The starting design was a 120-residue nanobody (VHH) modelled against a largely helical surface of a STAS domain-containing protein from Streptomyces.

Target sequence: MLLVTHRSDRAVVIALRGEVDLESVEPLRLALDREARQGGVPVVLDLSAVGFADTAMINVLLRARPGLGDRLRLAAPSALVMRLLRVLSLDEVFTIRAGRAACLDV

Starting nanobody sequence: QVQLVESGGGLVQAGGSLRLSCAASGFTISEYAVGWYRQAPGKQRELVAAINIKDRTDYADFVEGRFTISRGNAKNTVYLQMNSLSVEDTAVYYCATFYIVGPTDLLEYWGQGTQVTVSS

Computed backbone of the complex, before any changes:
Amino acid sequence: MLLVTHRSDRAVVIALRGEVDLESVEPLRLALDREARQGGVPVVLDLSAVGFADTAMINVLLRARPGLGDRLRLAAPSALVMRLLRVLSLDEVFTIRAGRAACLDV
Amino acid sequence: QVQLVESGGGLVQAGGSLRLSCAASGFTISEYAVGWYRQAPGKQRELVAAINIKDRTDYADFVEGRFTISRGNAKNTVYLQMNSLSVEDTAVYYCATFYIVGPTDLLEYWGQGTQVTVSS
């Protein structure tokens, strides 16, 4: 898994690429934990290049919610990721939008 | 003593049908979201079908209407009816339960799996 963070005055964008599972999820956990400590702007998690994810990613997202609250926004999750969120009824819990720009219009 | 036990796997010819069962003990399975997953050798585990606590069902695209997930709450069991099986459906099939404890924790529990083998 590849993780890239882009910072600006208006948002932090965390872009993921590849497969997010128990073996690869730690960089995401650390990135979200870091942003929770810094406060302020929205944190946009771009999932458009995530080809596989399992409950390891879901656990990290859930555990990030107390620190990030409504700053955490999910951009462009794949059909596979959306299905996992829907099974858990988390599609109504997270802010999910079609792209990065839509995550900033919330 | 929480257990999930899958059964109903086996060898079947292409075009055939199997019904998998996921029997729960030590807890009430109808209070949990339940998913059926499969894993073929050398491949990643993938979601096949799921049913949430409000009985909304979801299926992977590759299912193409061939499988049906359902609950048998009187038997504390979740089923996967699999029809029109093909060689590509050969895998170990697992059931798993999911629930969110408080605001932050997803708890999951997995069965040990049942083998499905489809011969051509």
């Amino acid at each position: 898994m590849l993780l890239v963070t882009h910072r600006s005055d208006r948002a932090v964008v965390i872009a993921l690429r590849g497969e997010v599972d128990l073996e690869s999820v730690e960089p995401l956990r650390l990135a979200l934990d870091r942003e929770a400590r810094q406060g302020g702007v929205p944190v946009v998690l771009d999932l458009s290049a995530v080809g596989f994810a399992d409950t390891a990613m879901i656990n990290v997202l859930l555990r990030a919610r107390p620190g990030l609250g409504d700053r955490l926004r999910l951009a462009a999750p794949s059909a596979l990721v959306m299905r996992l969120l829907r099974v858990l009824s988390l599609d109504e819990v997270f802010t999910i939008r079609a792209g990065r720009a839509a995550c900033l219009d919330v | 003593q929480v257990q999930l036990v899958e059964s109903g796997g086996g060898l079947v010819q292409a075009g055939g049908s199997l019904r998998l069962s996921c029997a729960a003990s030590g807890f009430t399975i109808s209070e949990y979201a339940v998913g059926w997953y499969r894993q073929a050798p050398g491949k990643q585990r993938e979601l096949v079908a799921a049913i949430n606590i409000k009985d909304r069902t979801d299926y992977a695209d590759f299912v193409e209407g061939r499988f049906t997930i359902s609950r048998g709450n009187a038997k504390n069991t979740v089923y996967l009816q699999m029809n029109s099986l093909s060689v590509e459906d050969t895998a170990v099939y697992y059931c798993a339960t999911f629930y969110i404890v408080g605001p932050t924790d997803l708890l999951e529990y997995w069965g040990q799996g049942t083998q499905v083998t489809v011969s051509s």

Residues are numbered sequentially along each chain, not by an antibody scheme. All structures and binding effects described here were computed rather than observed.

The binder's CDR3 loop laid Phe98, Ile100, Thr104 and Leu106 across a leucine-rich surface that included target Leu62, Leu88 and Leu90, while its Glu108 hydrogen-bonded to target Thr55. Binder Ala33 and Ala50 rested against target Val87. Binder Arg56, Asp58 and Asp61 formed salt bridges with target Asp91, Arg86 and Arg83, respectively, and framework Gln44 reached target Glu19 and Phe52. Each step was compared with the template, meaning the best design up to that point.

## Step 1: Position 103

Glycine was put in place of Pro103, a CDR3 residue that only grazed target Leu62 and Arg65. The predicted effect on binding was positive, and the variant became the template. Glycine made the same marginal contacts, so the gain may have come from freeing the loop of proline's backbone constraint.

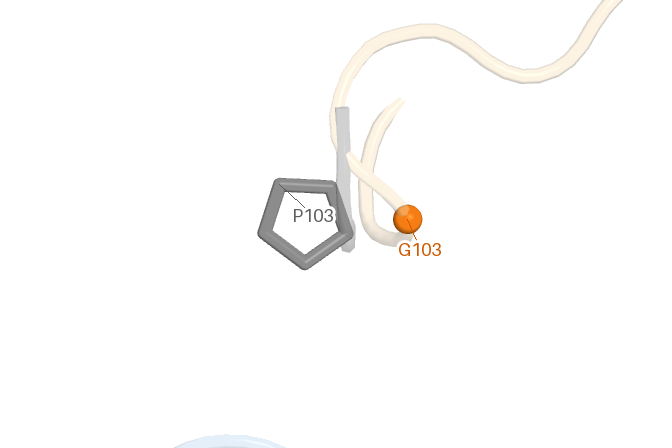
Glycine in place of binder Pro103, with no target residue near enough to draw; close-ups show the old side chain in gray, the new in orange and target residues in blue. Here and below, any dashes link polar atoms that lie close in one sampled model; some don't hold up in repeat predictions, and the text doesn't count them.

## Step 2: Position 100

Glycine was tried in place of Ile100, which lay against target Leu62 and Leu90 from CDR3. The variant showed far poorer predicted binding and was set aside. It could not be placed reliably on the target. Removing the side chain probably left the two leucines without a hydrophobic partner.

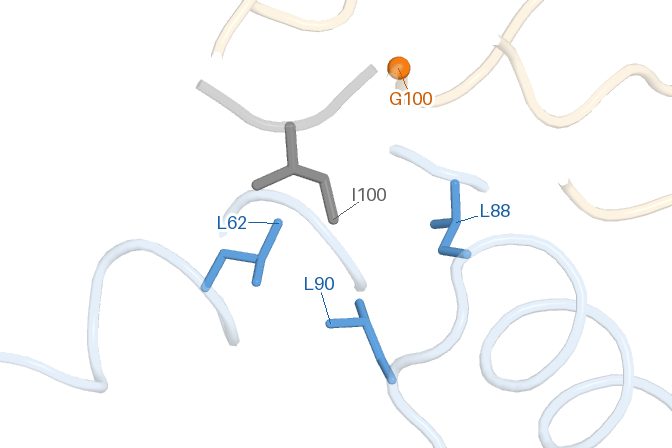
Glycine in place of binder Ile100, laid onto the template's pose, with target Leu62, Leu88 and Leu90.

## Step 3: Position 99

Lysine went in place of Tyr99, a CDR3 residue with no consistent target contact. Compared with the template, this was predicted to enhance affinity, and it was carried forward. Lysine did not engage the target either, but contacts appeared between binder Leu47 and target Arg83 and between binder Phe98 and target Thr55, suggesting an indirect effect on how the nanobody sat.

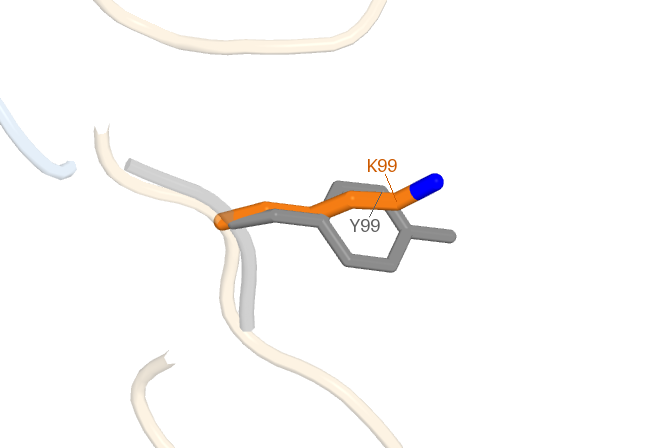
Lysine in place of binder Tyr99, with no target residue near enough to draw.

## Step 4: Positions 59 and 98

This step combined phenylalanine in place of Tyr59 in CDR2 with tyrosine in place of Phe98 in CDR3. The backbone of Tyr59 had hydrogen-bonded to target Arg83, and Phe98 had touched target Thr55, Val87 and Leu88. The modelled interaction benefited, and both substitutions entered the template. Both new residues kept those contacts, while binder Gln44 lost touch with target Phe52. The contacts did not explain the gain, and neither substitution could be credited alone.

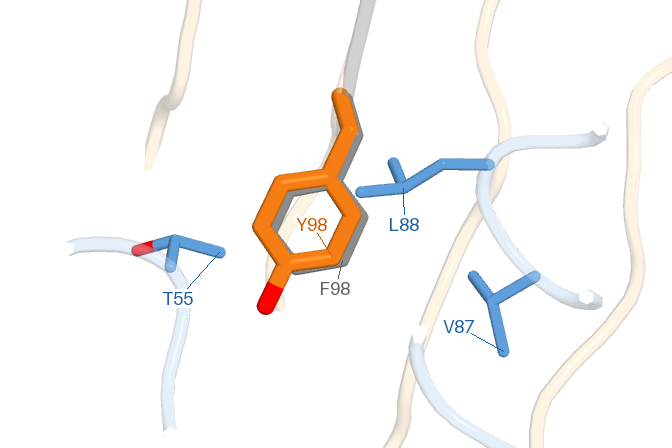
Tyrosine in place of binder Phe98, with target Thr55, Val87 and Leu88.

## Step 5: Position 33

Tryptophan was put in place of Ala33, the CDR1 residue resting on target Val87. The computed effect on binding was strongly negative, and the template was retained. No dependable bound arrangement emerged. A site where a methyl group already reached the target probably had no room for an indole ring.

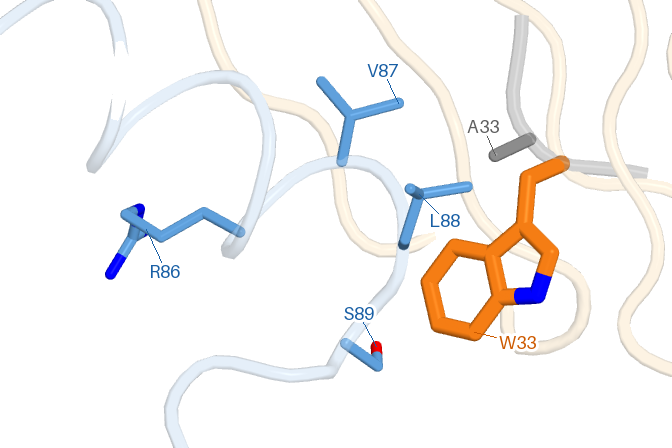
Tryptophan in place of binder Ala33, with target Arg86, Val87, Leu88 and Ser89.

## Step 6: Position 100

Tryptophan was tried in place of Ile100, the binder's contact with target Leu62 and Leu90. The variant showed much poorer predicted binding and was not kept. Tryptophan touched both leucines and also target Val93, and binder Leu106 gained contact with target Leu88, but binder Asn52 lost its hydrogen bond to target Ser89. The larger ring may have reached further at the expense of the surrounding fit.

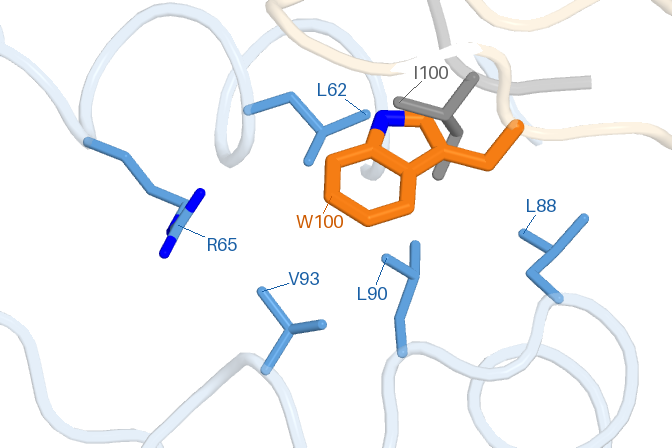
Tryptophan in place of binder Ile100, with target Leu62, Arg65, Leu88, Leu90 and Val93.

## Step 7: Position 52

Tryptophan went in place of Asn52, the CDR2 residue hydrogen-bonded to target Ser89. This was predicted to reduce affinity sharply, so the template stood. The model gave no trustworthy placement for the variant. Loss of the hydrogen bond, crowding by the bulky ring, or both may have been responsible.

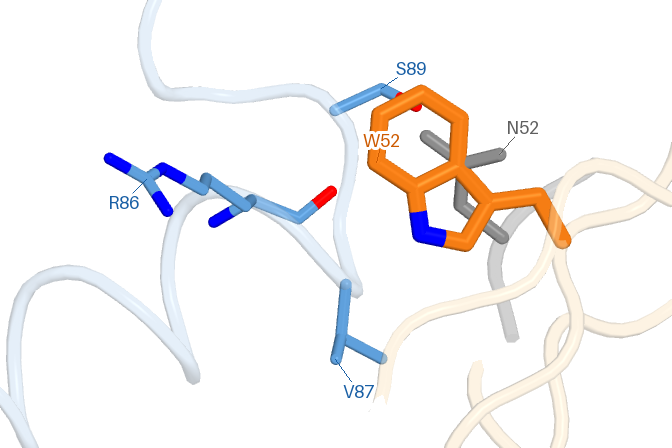
Tryptophan in place of binder Asn52, with target Arg86, Val87 and Ser89.

## Step 8: Position 105

Leucine was put in place of Asp105, a CDR3 residue that brushed target Arg63. The predicted interaction was essentially unaffected, and the substitution was not adopted. Leucine found no lasting partner. Binder Arg56 ceased to lie against target Arg86, and the backbone of binder Phe59 lost its hydrogen bond to target Arg83. The aspartate's charge apparently contributed little, despite the nearby arginine.

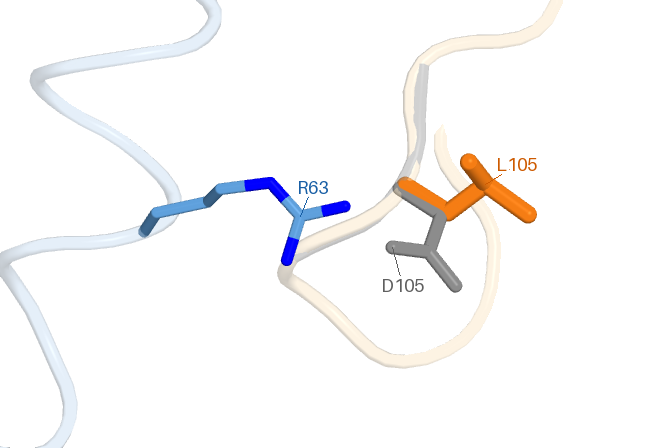
Leucine in place of binder Asp105, with target Arg63.

## Step 9: Position 100

Methionine was tried in place of binder Ile100, which spanned target Leu62 and Leu90. The predicted effect on binding was negative, though less so than with glycine or tryptophan, and isoleucine stayed. Methionine kept the contact with target Leu62 but not Leu90, while binder Leu106 gained one with target Leu88. A flexible, unbranched chain probably filled this site less well than compact, branched isoleucine.

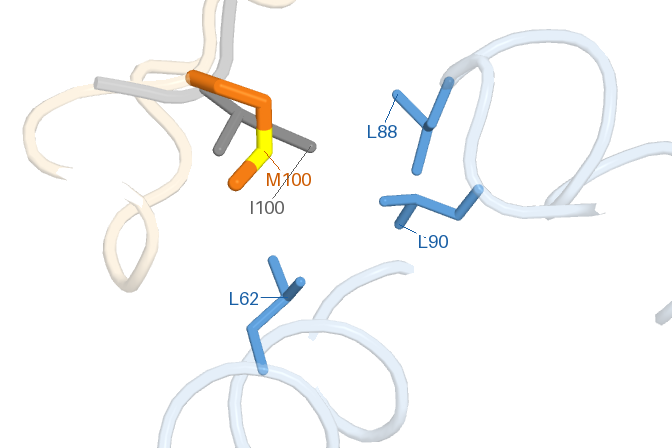
Methionine in place of binder Ile100, with target Leu62, Leu88 and Leu90.

## Step 10: Position 56

Serine went in place of Arg56 in CDR2. The arginine had lain against target Arg86, hydrogen-bonded to its backbone and formed a salt bridge with target Asp91. The variant showed roughly unchanged predicted binding, and the template was retained. Serine made no persistent contact, and the bond between binder Asn52 and target Ser89 also disappeared. These polar links may have been worth little overall, as is common where water competes for them. This made crowding the likelier explanation for step 7.

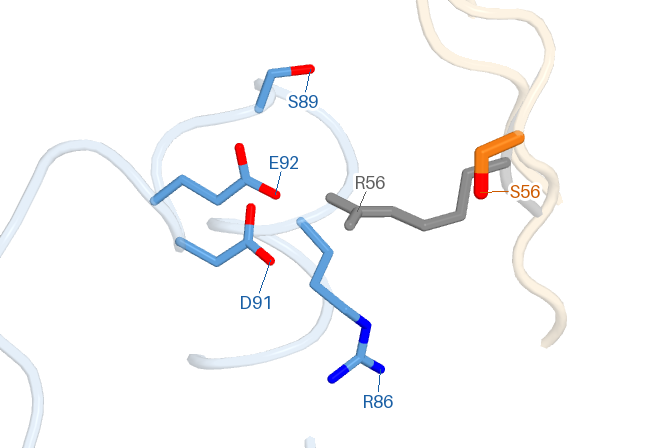
Serine in place of binder Arg56, with target Arg86, Ser89, Asp91 and Glu92.

## Step 11: Positions 100 and 108

Arginine in place of Ile100 was paired with leucine in place of Glu108, both in CDR3. Isoleucine had contacted target Leu62 and Leu90, and glutamate had hydrogen-bonded to target Thr55. The modelled interaction suffered greatly, and neither substitution was kept. The variant had no reliable bound position. A charge among the leucines and the loss of a polar partner for the threonine were both plausible causes, which this step could not separate.

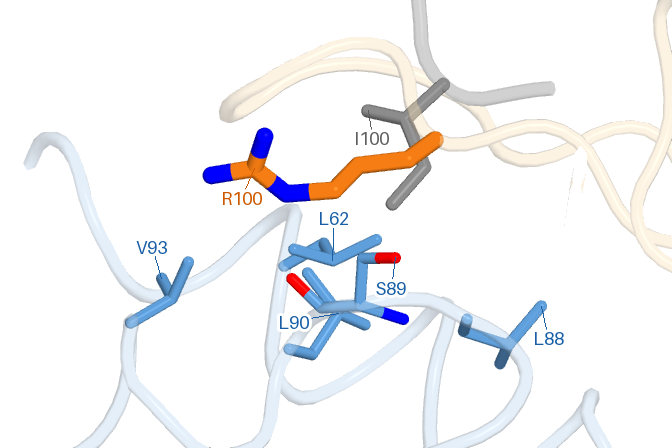
Arginine in place of binder Ile100, with target Leu62, Leu88, Ser89, Leu90 and Val93.

## Step 12: Positions 103 and 104

CDR3 received leucine in place of Gly103, which skimmed target Leu62, and methionine in place of Thr104, which sat against target Pro66. Their joint effect on predicted binding was negative, and the template stood. Leucine made only glancing contact with target Leu62 and Arg65, methionine still met Pro66, and binder Arg56 no longer lay against target Arg86. A preference for glycine's backbone freedom would agree with step 1, but the methionine could equally have contributed.

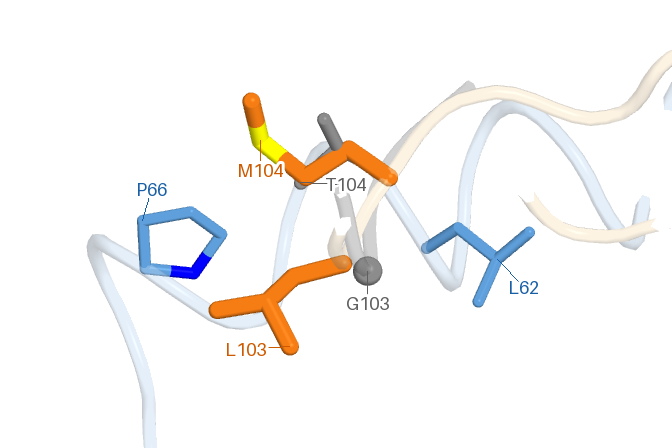
Leucine in place of binder Gly103 and methionine in place of binder Thr104, with target Leu62 and Pro66.

## Step 13: Position 108

Tyrosine was put in place of binder Glu108, which both rested on and hydrogen-bonded to target Thr55. The variant showed far poorer computed binding and was set aside. Tyrosine only grazed target Thr55 and Asn59, and a new contact between binder Leu106 and target Leu88 did not compensate. The rigid ring presumably could not reproduce the carboxylate's hydrogen bond, a loss that may also have mattered in step 11.

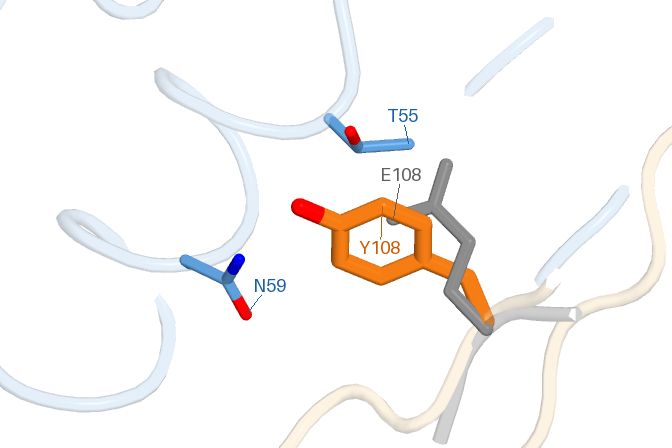
Tyrosine in place of binder Glu108, with target Thr55 and Asn59.

## Step 14: Positions 59 and 107

Tyrosine was restored in place of Phe59, whose backbone bonded to target Arg83, along with isoleucine in place of Leu107, a CDR3 residue without a regular target partner. The pair was predicted to preserve affinity approximately, and the template was left as it was. Tyr59 touched target Arg83 only lightly, and Ile107 remained unengaged. Unless their effects cancelled, neither conservative change appeared to matter much.

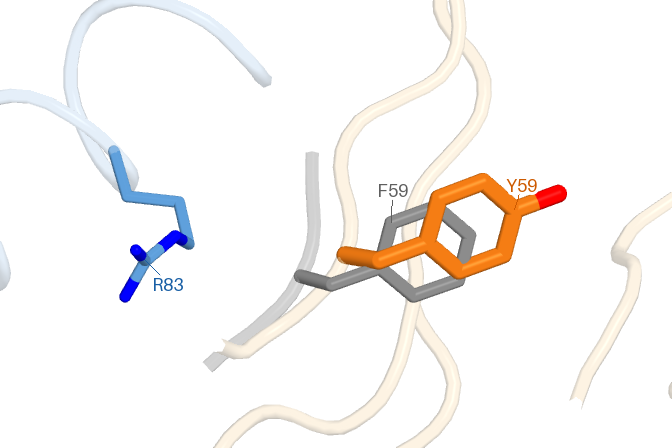
Tyrosine in place of binder Phe59, with target Arg83.

## Step 15: Positions 59 and 98

Tyrosine in place of binder Phe59 was next combined with leucine in place of binder Tyr98. The former had bonded through its backbone to target Arg83, and the latter had covered target Thr55, Val87 and Leu88. The predicted interaction suffered, and the pair was not adopted. The backbone bond persisted, but Leu98 reached only Thr55 and Leu88. Elsewhere, binder Gln44 regained target Phe52, and binder Ile100 and Leu106 met target Leu88. Since Tyr59 had been tolerated in step 14, loss of the ring at position 98 and its contact with target Val87 was the likelier cause, though it was not tested alone.

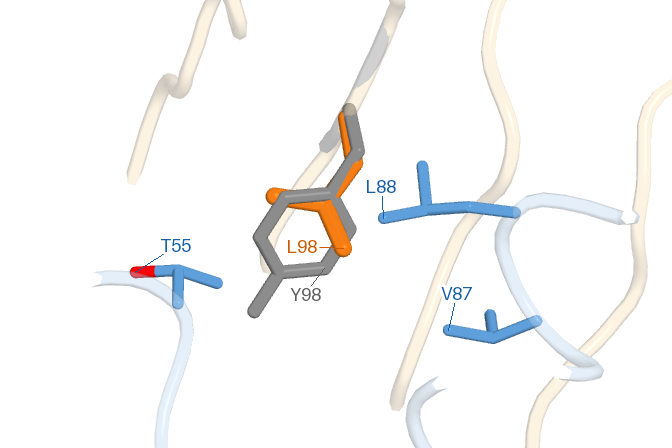
Leucine in place of binder Tyr98, with target Thr55, Val87 and Leu88.

## Step 16: Position 57

Tyrosine was tried in place of Thr57, a CDR2 residue that made no sustained contact. The predicted effect on binding was about neutral, and threonine was retained. Tyrosine likewise stayed off the target, although binder Arg56 lost its contacts with target Arg86 and binder Phe59 its bond to target Arg83. The extra bulk was probably tolerated because it lay outside the interface.

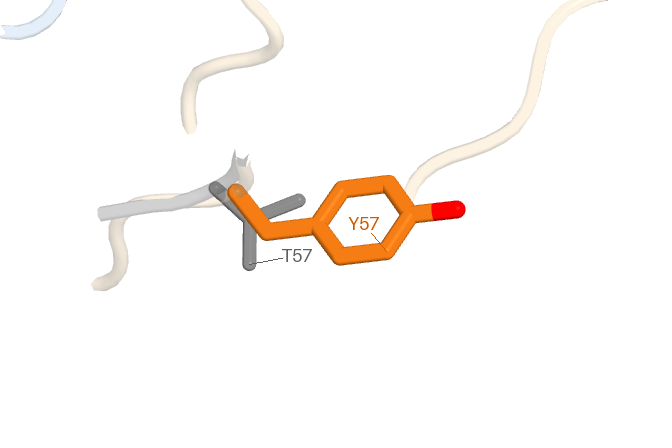
Tyrosine in place of binder Thr57, with no target residue near enough to draw.

## The final design

The highest-ranked design was the template from step 4, with phenylalanine in place of Tyr59, tyrosine in place of Phe98, lysine in place of Tyr99 and glycine in place of Pro103. Its predicted binding was far better than that of the starting design, and its interface was modelled with moderate confidence.

Final nanobody sequence: QVQLVESGGGLVQAGGSLRLSCAASGFTISEYAVGWYRQAPGKQRELVAAINIKDRTDFADFVEGRFTISRGNAKNTVYLQMNSLSVEDTAVYYCATYKIVGGTDLLEYWGQGTQVTVSS

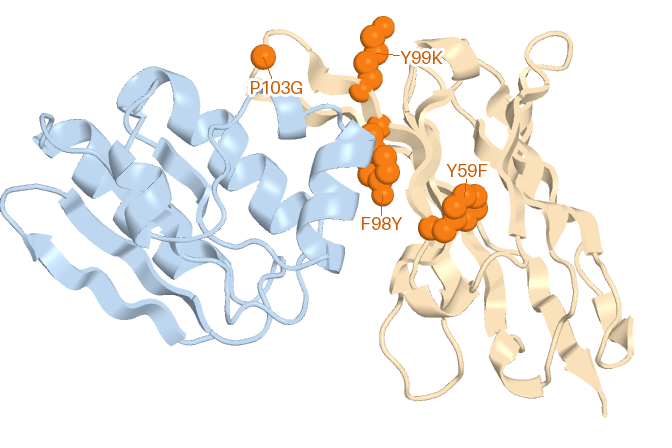
The whole final complex, with the target in pale blue, the binder in pale orange and the side chains that differ from the start as orange spheres.

## What the target favored

The predictions favored a close fit to the target's hydrophobic surface over added bulk. At binder position 100, isoleucine suited target Leu62 and Leu90 better than methionine and far better than glycine or tryptophan. Position 98 appeared to prefer an aromatic ring spanning target Thr55, Val87 and Leu88, and position 108 a glutamate hydrogen-bonded to target Thr55. The compact binder residues Ala33 and Asn52 suited the approach to target Val87 and Ser89. Glycine at 103 and lysine at 99 were also favored, probably acting indirectly through CDR3.

Binder positions 56, 57 and 105 tolerated the substitutions tried, even at the cost of a salt bridge. The predictions argued most strongly against tryptophan at 33, 52 or 100, removal of the side chain at 100, tyrosine at 108, and arginine at 100 combined with leucine at 108.